# Mutating a minibinder against 6-pyruvoyl tetrahydropterin synthase

The binder covers a patch formed by two target helices and a neighboring loop, where hydrophobic side chains lie among polar ones. The target is 6-pyruvoyl tetrahydropterin synthase from a marine sediment metagenome, and the binder has 87 residues. All structures and binding effects here are computed, and none has been tested experimentally.

Target sequence: MLTVRTQIEAPGYHYWPAVSGESFLGNLHRHMFTFSAELRVDGVDREVEFFALQDQMRAILAHPSTPFNGLLLPRVGVAMSCEALAQTMGELLGQFGYSVASCSVSEDGESEGIWYNDDNGKA

Starting binder: HKKYGLSKKQIKEIADRINKEIDKNDEMGAIIVAYLATREISDLSSKTAAKAAKEVAKAIMKIFADKGLTTKQAKKEVKKEAKKILN

Structure prediction before any mutation:
Amino acid sequence: MLTVRTQIEAPGYHYWPAVSGESFLGNLHRHMFTFSAELRVDGVDREVEFFALQDQMRAILAHPSTPFNGLLLPRVGVAMSCEALAQTMGELLGQFGYSVASCSVSEDGESEGIWYNDDNGKA
Amino acid sequence: HKKYGLSKKQIKEIADRINKEIDKNDEMGAIIVAYLATREISDLSSKTAAKAAKEVAKAIMKIFADKGLTTKQAKKEVKKEAKKILN
């Protein structure tokens, strides 16, 4: 089985409860998010056009009809975990015909959430 | 016979949300909304709702693959496909 992987980076805004030792936070925090998608390929060379996939991922992040609405907006943000962001991106990419094996999201090159597509012969 | 058993009201609401994106000339938005609205509005289990949503989104993508449809024709096909799939 062959897979291909690409990623995009997007500065985004996120909020959640405070970390230990500080007041609780609903505060908006800026992070550099890295969205990575891993796709299955059928062994045909250059089956996936990487720039097109990256453009699709960027368009999904910016689209107001997705749960990502607010992620890229400095005064709005989202309250989604990295794993929730990953699942949402992976599921939506699938609706555009991509054979998604996994999707992952990291904050500032550090913490990472991963969604694995459970397609063990089931639709 | 019925495939997913959604009511006429549920089906209309889903189709109307998709067609709002088509009115904006937003094919990508229509596909996204087809998936998300079907999941949100259906009274189906999470797994069954996802299956129905995938089917609706695929049908909408196929409508846009048919070059030569006007906006009015595409919206009519959306209503037809949503009813066919979700009823």
């Amino acid at each position: 089985m062959l897979t291909v992987r690409t990623q995009i980076e997007a500065p985004g805004y996120h909020y959640w409860p405070a970390v230990s030792g500080e007041s609780f936070l609903g505060n908006l925090h800026r992070h550099m998010f890295t969205f990575s998608a891993e796709l299955r390929v059928d062994g045909v060379d250059r089956e996936v056009e990487f720039f097109a996939l990256q453009d699709q991922m960027r368009a999904i992040l910016a689209h107001p009809s997705t749960p990502f609405n607010g992620l890229l907006l400095p005064r709005v943000g989202v309250a989604m975990s990295c794993e929730a962001l990953a699942q949402t991106m992976g599921e939506l990419l699938g609706q555009f015909g991509y054979s998604v094996a996994s999707c992952s999201v990291s904050e500032d090159g550090e913490s990472e959430g991963i969604w694995y597509n459970d397609d063990n012969g089931k639709a | 016979h019925k495939k997913y058993g959604l009511s006429k009201k549920q089906i209309k609401e889903i189709a109307d949300r998709i067609n709002k994106e088509i009115d904006k000339n937003d094919e990508m938005g229509a596909i996204i909304v087809a998936y998300l609205a079907t999941r949100e509005i259906s009274d189906l289990s999470s797994k069954t709702a996802a299956k129905a949503a995938k089917e609706v989104a695929k049908a909408i993508m196929k409508i846009f693959a048919d070059k030569g449809l006007t906006t009015k024709q595409a919206k009519k096909e959306v209503k037809k496909e949503a009813k066919k799939i979700l009823n």

The binder's second helix makes most of the starting contacts. Its Met28, Ile31 and Ile32 gather around target Phe96, while Tyr35, Leu36 and Arg39 meet target Gln95, Leu92 and Glu91, respectively. This design is the first lead.

## Trial 1: I31F

According to the prediction, I31F makes the binder far worse at holding the target. Binder Ile31 rests against target Gln95 and Phe96, whereas the mutant has no reliable placement. An aromatic ring may be too bulky here.

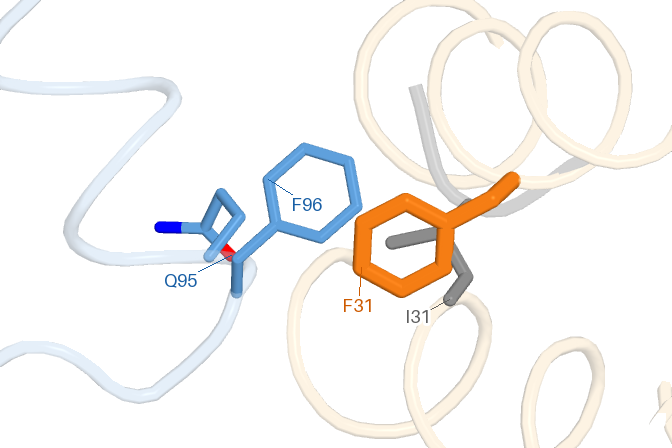
I31F beside target Gln95 and Phe96, with the old side chain gray, the new one orange and target residues blue. The close-ups each come from a single predicted structure, whose polar contacts are dashed; the discussion ignores those that don't recur across predictions.

## Trial 2: E21Q

When E21Q is modeled, the complex is stabilized, and this variant becomes the current lead. Both side chains, on the first helix, only graze target His63 and Ser65. Removing the negative charge may help, but the contacts do not explain the gain.

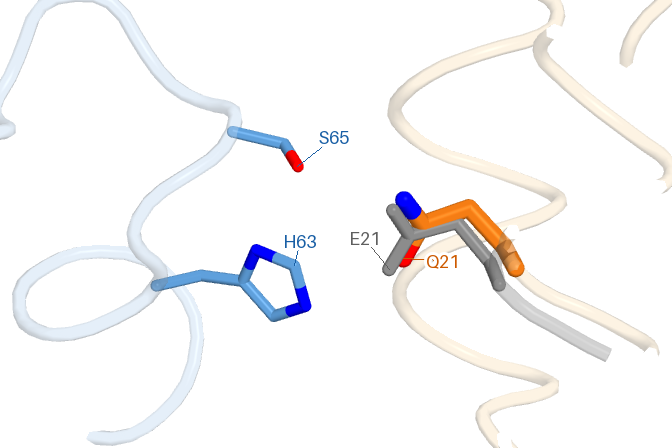
E21Q with target His63 and Ser65.

## Trial 3: I31S and I32H

With I31S and I32H, predicted affinity falls far below that of the current lead. Both isoleucines touch target Phe96, and Ile32 also reaches His63, Ser65 and Thr66. The variant's position is uncertain. Polar replacements probably weaken this hydrophobic cluster, though their effects cannot be separated.

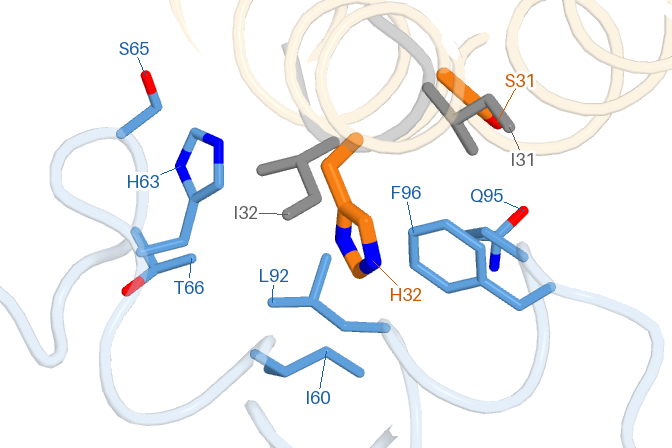
I31S and I32H laid onto the earlier pose, with target Ile60, His63, Ser65, Thr66, Leu92, Gln95 and Phe96.

## Trial 4: I32L and L36Q

The prediction is that I32L with L36Q greatly weakens the binder's hold. No dependable arrangement emerges. Leucine reshapes the side chain lying between the target loop and Phe96, while glutamine puts an amide where Leu36 meets target Leu92. Either could be responsible.

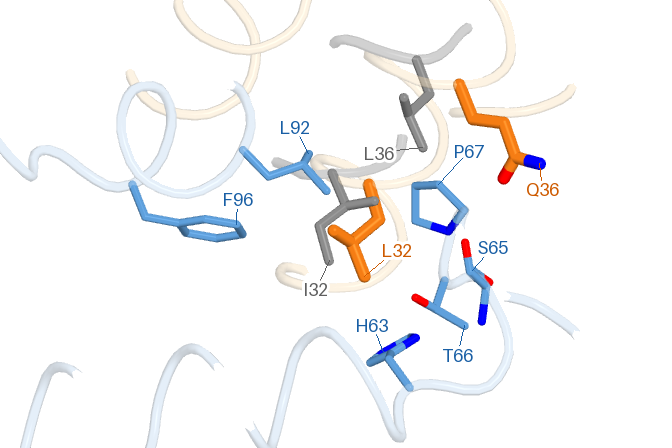
I32L and L36Q with target His63, Ser65, Thr66, Pro67, Leu92 and Phe96.

## Trial 5: L36D

Modeling L36D strongly destabilizes the complex. Binder Leu36 lies against target Leu92, and with aspartate the binder cannot be placed confidently. Burying a carboxylate against a hydrocarbon surface is likely to be costly.

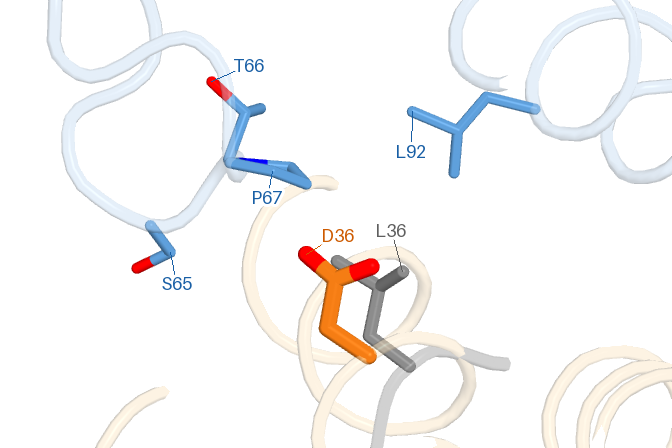
L36D with target Ser65, Thr66, Pro67 and Leu92.

## Trial 6: D26F and M61W

For D26F with M61W, computed affinity drops sharply. The model settles on no trustworthy pose. Phenylalanine cannot make the hydrogen bond from binder loop residue Asp26 to target His63, and tryptophan may crowd target Phe96, which Met61 touches from the third helix.

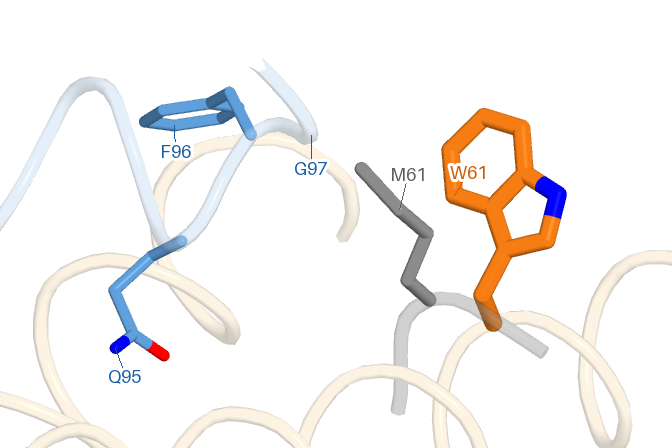
M61W with target Gln95, Phe96 and Gly97.

## Trial 7: I32S and K54L

I32S with K54L is predicted to hold the target far less well. The docking becomes uncertain. Binder Lys54 only brushes target Gln95, so losing the bulk of Ile32 against Phe96 and the loop seems the likelier cause, though neither mutation is tested alone.

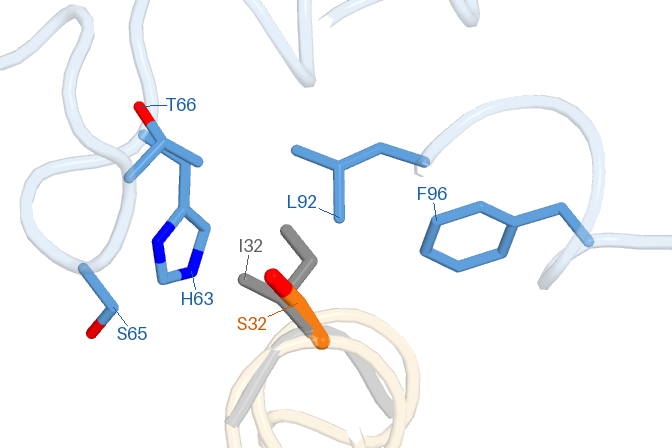
I32S laid onto the earlier pose, with target His63, Ser65, Thr66, Leu92 and Phe96.

## Trial 8: M28N and I31V

When M28N and I31V are modeled, the complex is essentially unaffected, and the current lead stays. Asn28 still touches target Phe96 but lacks methionine's contacts with Ala59 and Ile60. Val31 keeps both Gln95 and Phe96, which suggests that a compact, branched hydrophobic side chain is enough there.

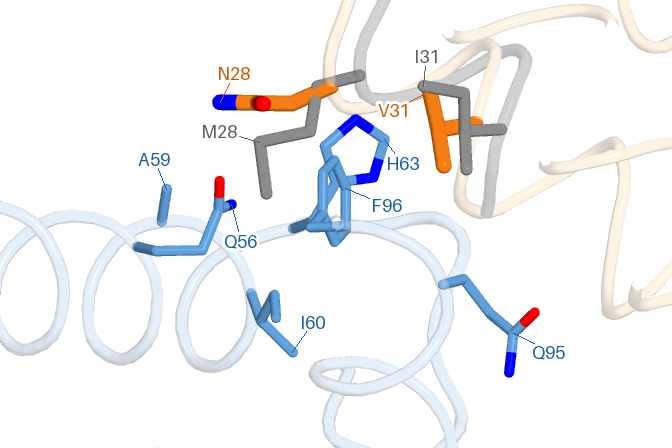
M28N and I31V with target Gln56, Ala59, Ile60, His63, Gln95 and Phe96.

## Trial 9: D26N and L36Y

Predicted affinity with D26N and L36Y is greatly diminished. The variant finds no convincing position. Asparagine removes the charge from the partner of target His63, and tyrosine may fit poorly where leucine meets target Leu92.

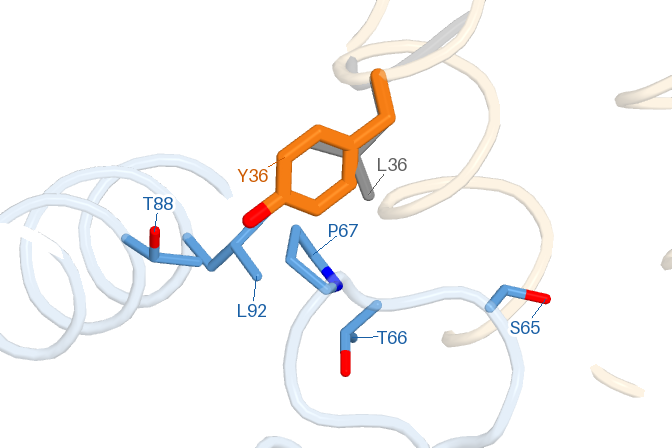
L36Y laid onto the earlier pose, with target Ser65, Thr66, Pro67, Thr88 and Leu92.

## Trial 10: D23E

According to the prediction, D23E makes the binder far better at holding the target, and it becomes the current lead. Neither side chain at this first-helix position touches the target consistently.

Elsewhere, the binder's Gly29 backbone gains a hydrogen bond to target His63, Lys47 forms a salt bridge with target Asp118, and Leu36 trades target Leu92 for Pro67. Glutamate favors helices more than aspartate does and may subtly reseat the binder, but direct contacts offer no explanation.

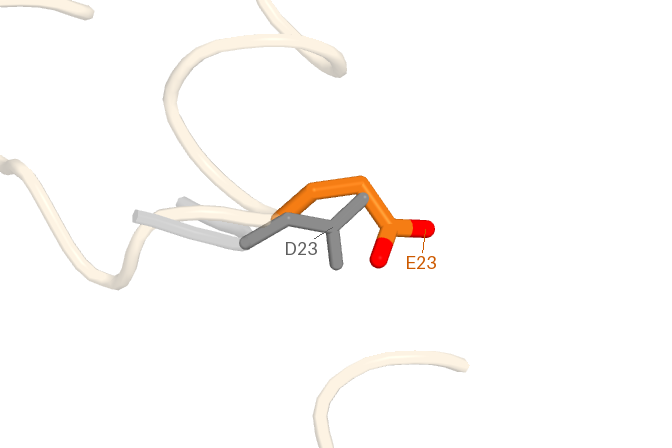
D23E, with no target residue close enough to be drawn.

## Trial 11: A53L

With A53L, the modeled complex is destabilized. On the third helix, leucine presses against target Gln95, which alanine hardly reaches, and binder Arg39 gains a hydrogen bond to target Thr88. However, three binder–target links disappear: Met28–Ile60, Lys47–Asp118 and the Ala50 backbone bond to Gln95. The longer side chain may nudge the helix away.

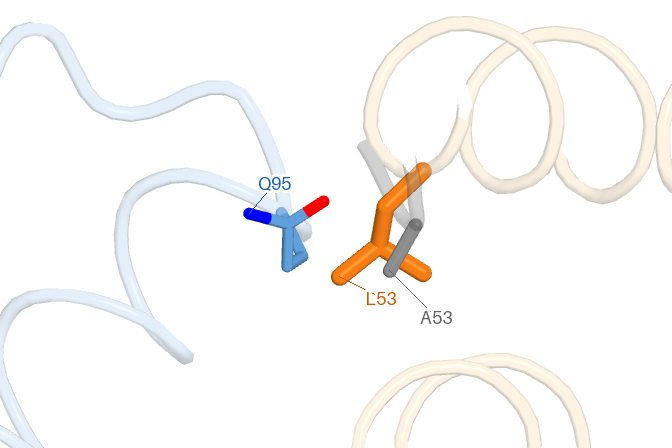
A53L with target Gln95.

## Trial 12: Y35Q and K54L

Y35Q with K54L leaves computed affinity far below that of the current lead. There, binder Tyr35 hydrogen-bonds to target Glu91 and lies against Glu91, Leu92 and Gln95. Binder Lys54 now touches Gly94 and makes a backbone hydrogen bond with Gln95. The variant has no reliable pose. Losing the broad ring is a plausible cause, but K54L may contribute.

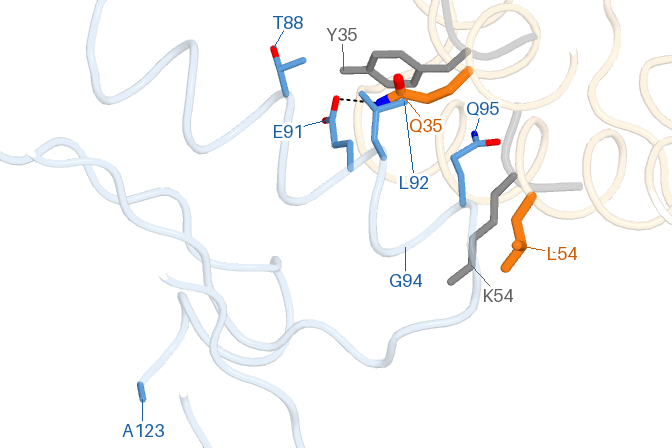
Y35Q and K54L with target Thr88, Glu91, Leu92, Gly94, Gln95 and Ala123.

## Trial 13: D26N

D26N alone is predicted to weaken the hold severely. Binder Asp26 hydrogen-bonds to target His63, while the asparagine variant cannot be positioned with confidence. The two side chains are nearly the same size, so the carboxylate itself appears to matter. That could also account for trials 6 and 9.

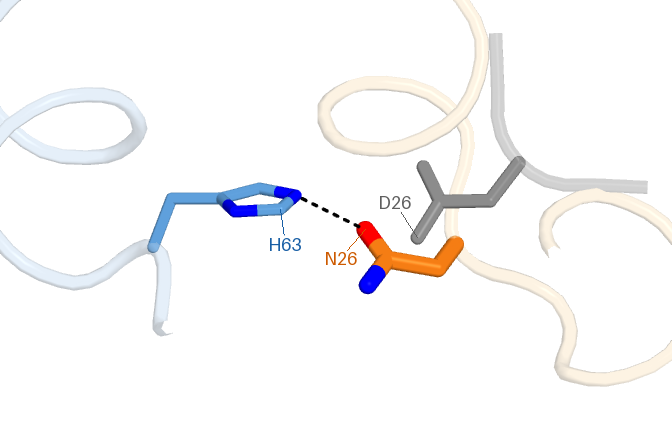
D26N with target His63.

## Trial 14: R39Y

When R39Y is modeled, the complex is strongly destabilized. The salt bridge from binder Arg39 to target Glu91 gives way to a tyrosine with no lasting contact. The third helix also loses its Lys47–Asp118, Ala50–Gln95 and Lys54–Gly94 links to the target. The charge pair may help seat this end of the binder.

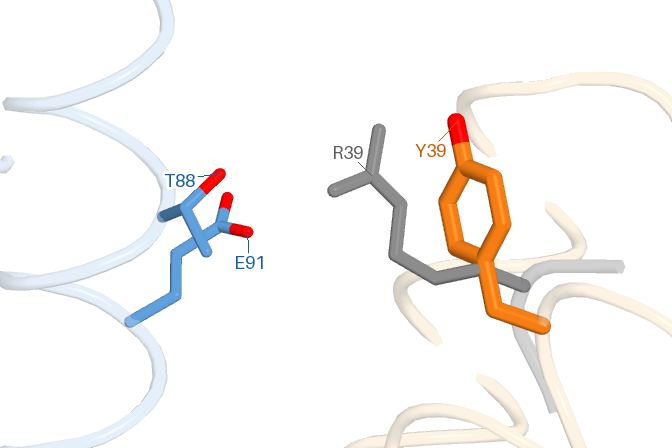
R39Y with target Thr88 and Glu91.

## Trial 15: A53V

Predicted affinity with A53V is roughly retained, and the current lead stands. Valine makes fuller contact with target Gln95 than alanine does, and binder Ser46 gains a hydrogen bond to target Glu91. Being shorter than leucine, valine seems to fit without displacing its neighbors.

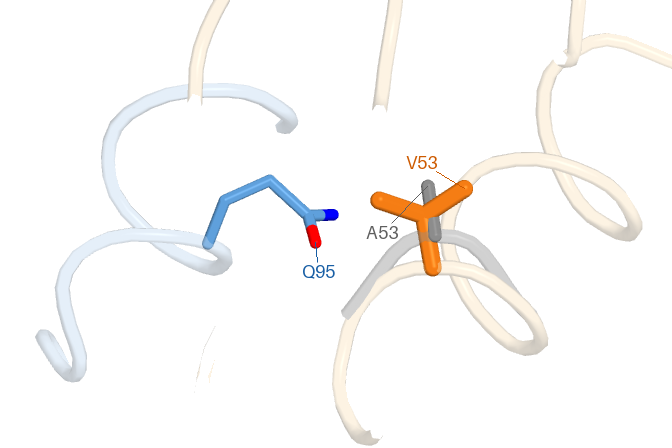
A53V with target Gln95.

## Trial 16: Q21H and A50V

By prediction, Q21H with A50V improves the binder's hold, and both are kept. Binder His21 hydrogen-bonds to target Ser65, which glutamine only skims. Val50 stays against target Glu91 but loses alanine's backbone bond to Gln95, and binder Met28 loses target Ile60. The new hydrogen bond may outweigh these losses, but neither mutation is isolated.

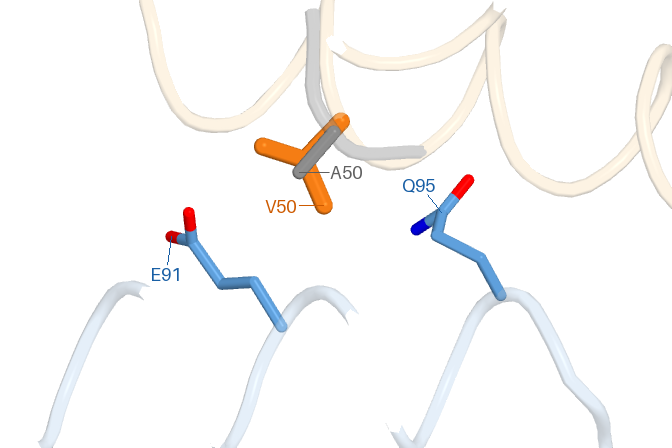
A50V with target Glu91 and Gln95.

## The final design

The best design comes from trial 16 and carries E21H (by way of glutamine), D23E and A50V. Its interface is modeled with confidence, and its predicted binding is far better than at the start.

Final binder: HKKYGLSKKQIKEIADRINKHIEKNDEMGAIIVAYLATREISDLSSKTAVKAAKEVAKAIMKIFADKGLTTKQAKKEVKKEAKKILN

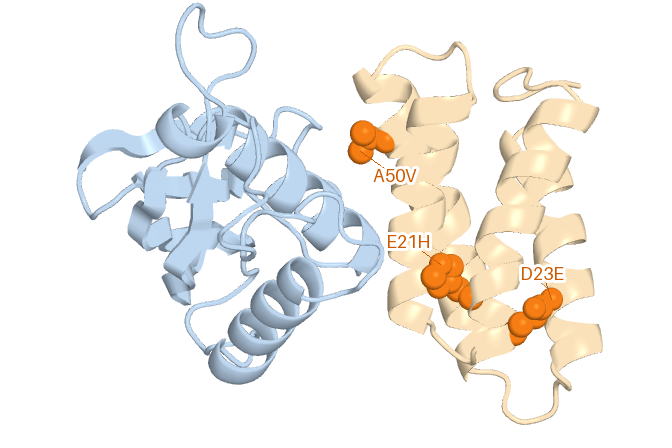
The final complex, with the target pale blue, the binder pale orange and side chains that differ from the start as orange spheres.

## What this target wants

The predictions favor a hydrophobic center over target Phe96, built from binder positions 28, 31 and 32. Position 31 suits isoleucine or valine and disfavors phenylalanine. Met28 appears more forgiving. Ile32 and Tyr35 are best retained, although they are only ever mutated alongside other residues. Leu36, which finishes against target Pro67, should stay nonpolar, and aspartate there is strongly disfavored.

Along the target loop, the models favor Asp26 facing His63, where even asparagine fares badly. They also favor a neutral polar residue at 21 near Ser65, and glutamate at 23, which seems to act indirectly.

On the other side, binder Lys47 pairs with target Asp118. Arginine is preferred to tyrosine at 39, although its salt bridge with Glu91 is not among the final contacts. Where the third helix passes target Glu91 and Gln95, the predictions favor small side chains: alanine or valine at 50 and 53, avoiding leucine at 53.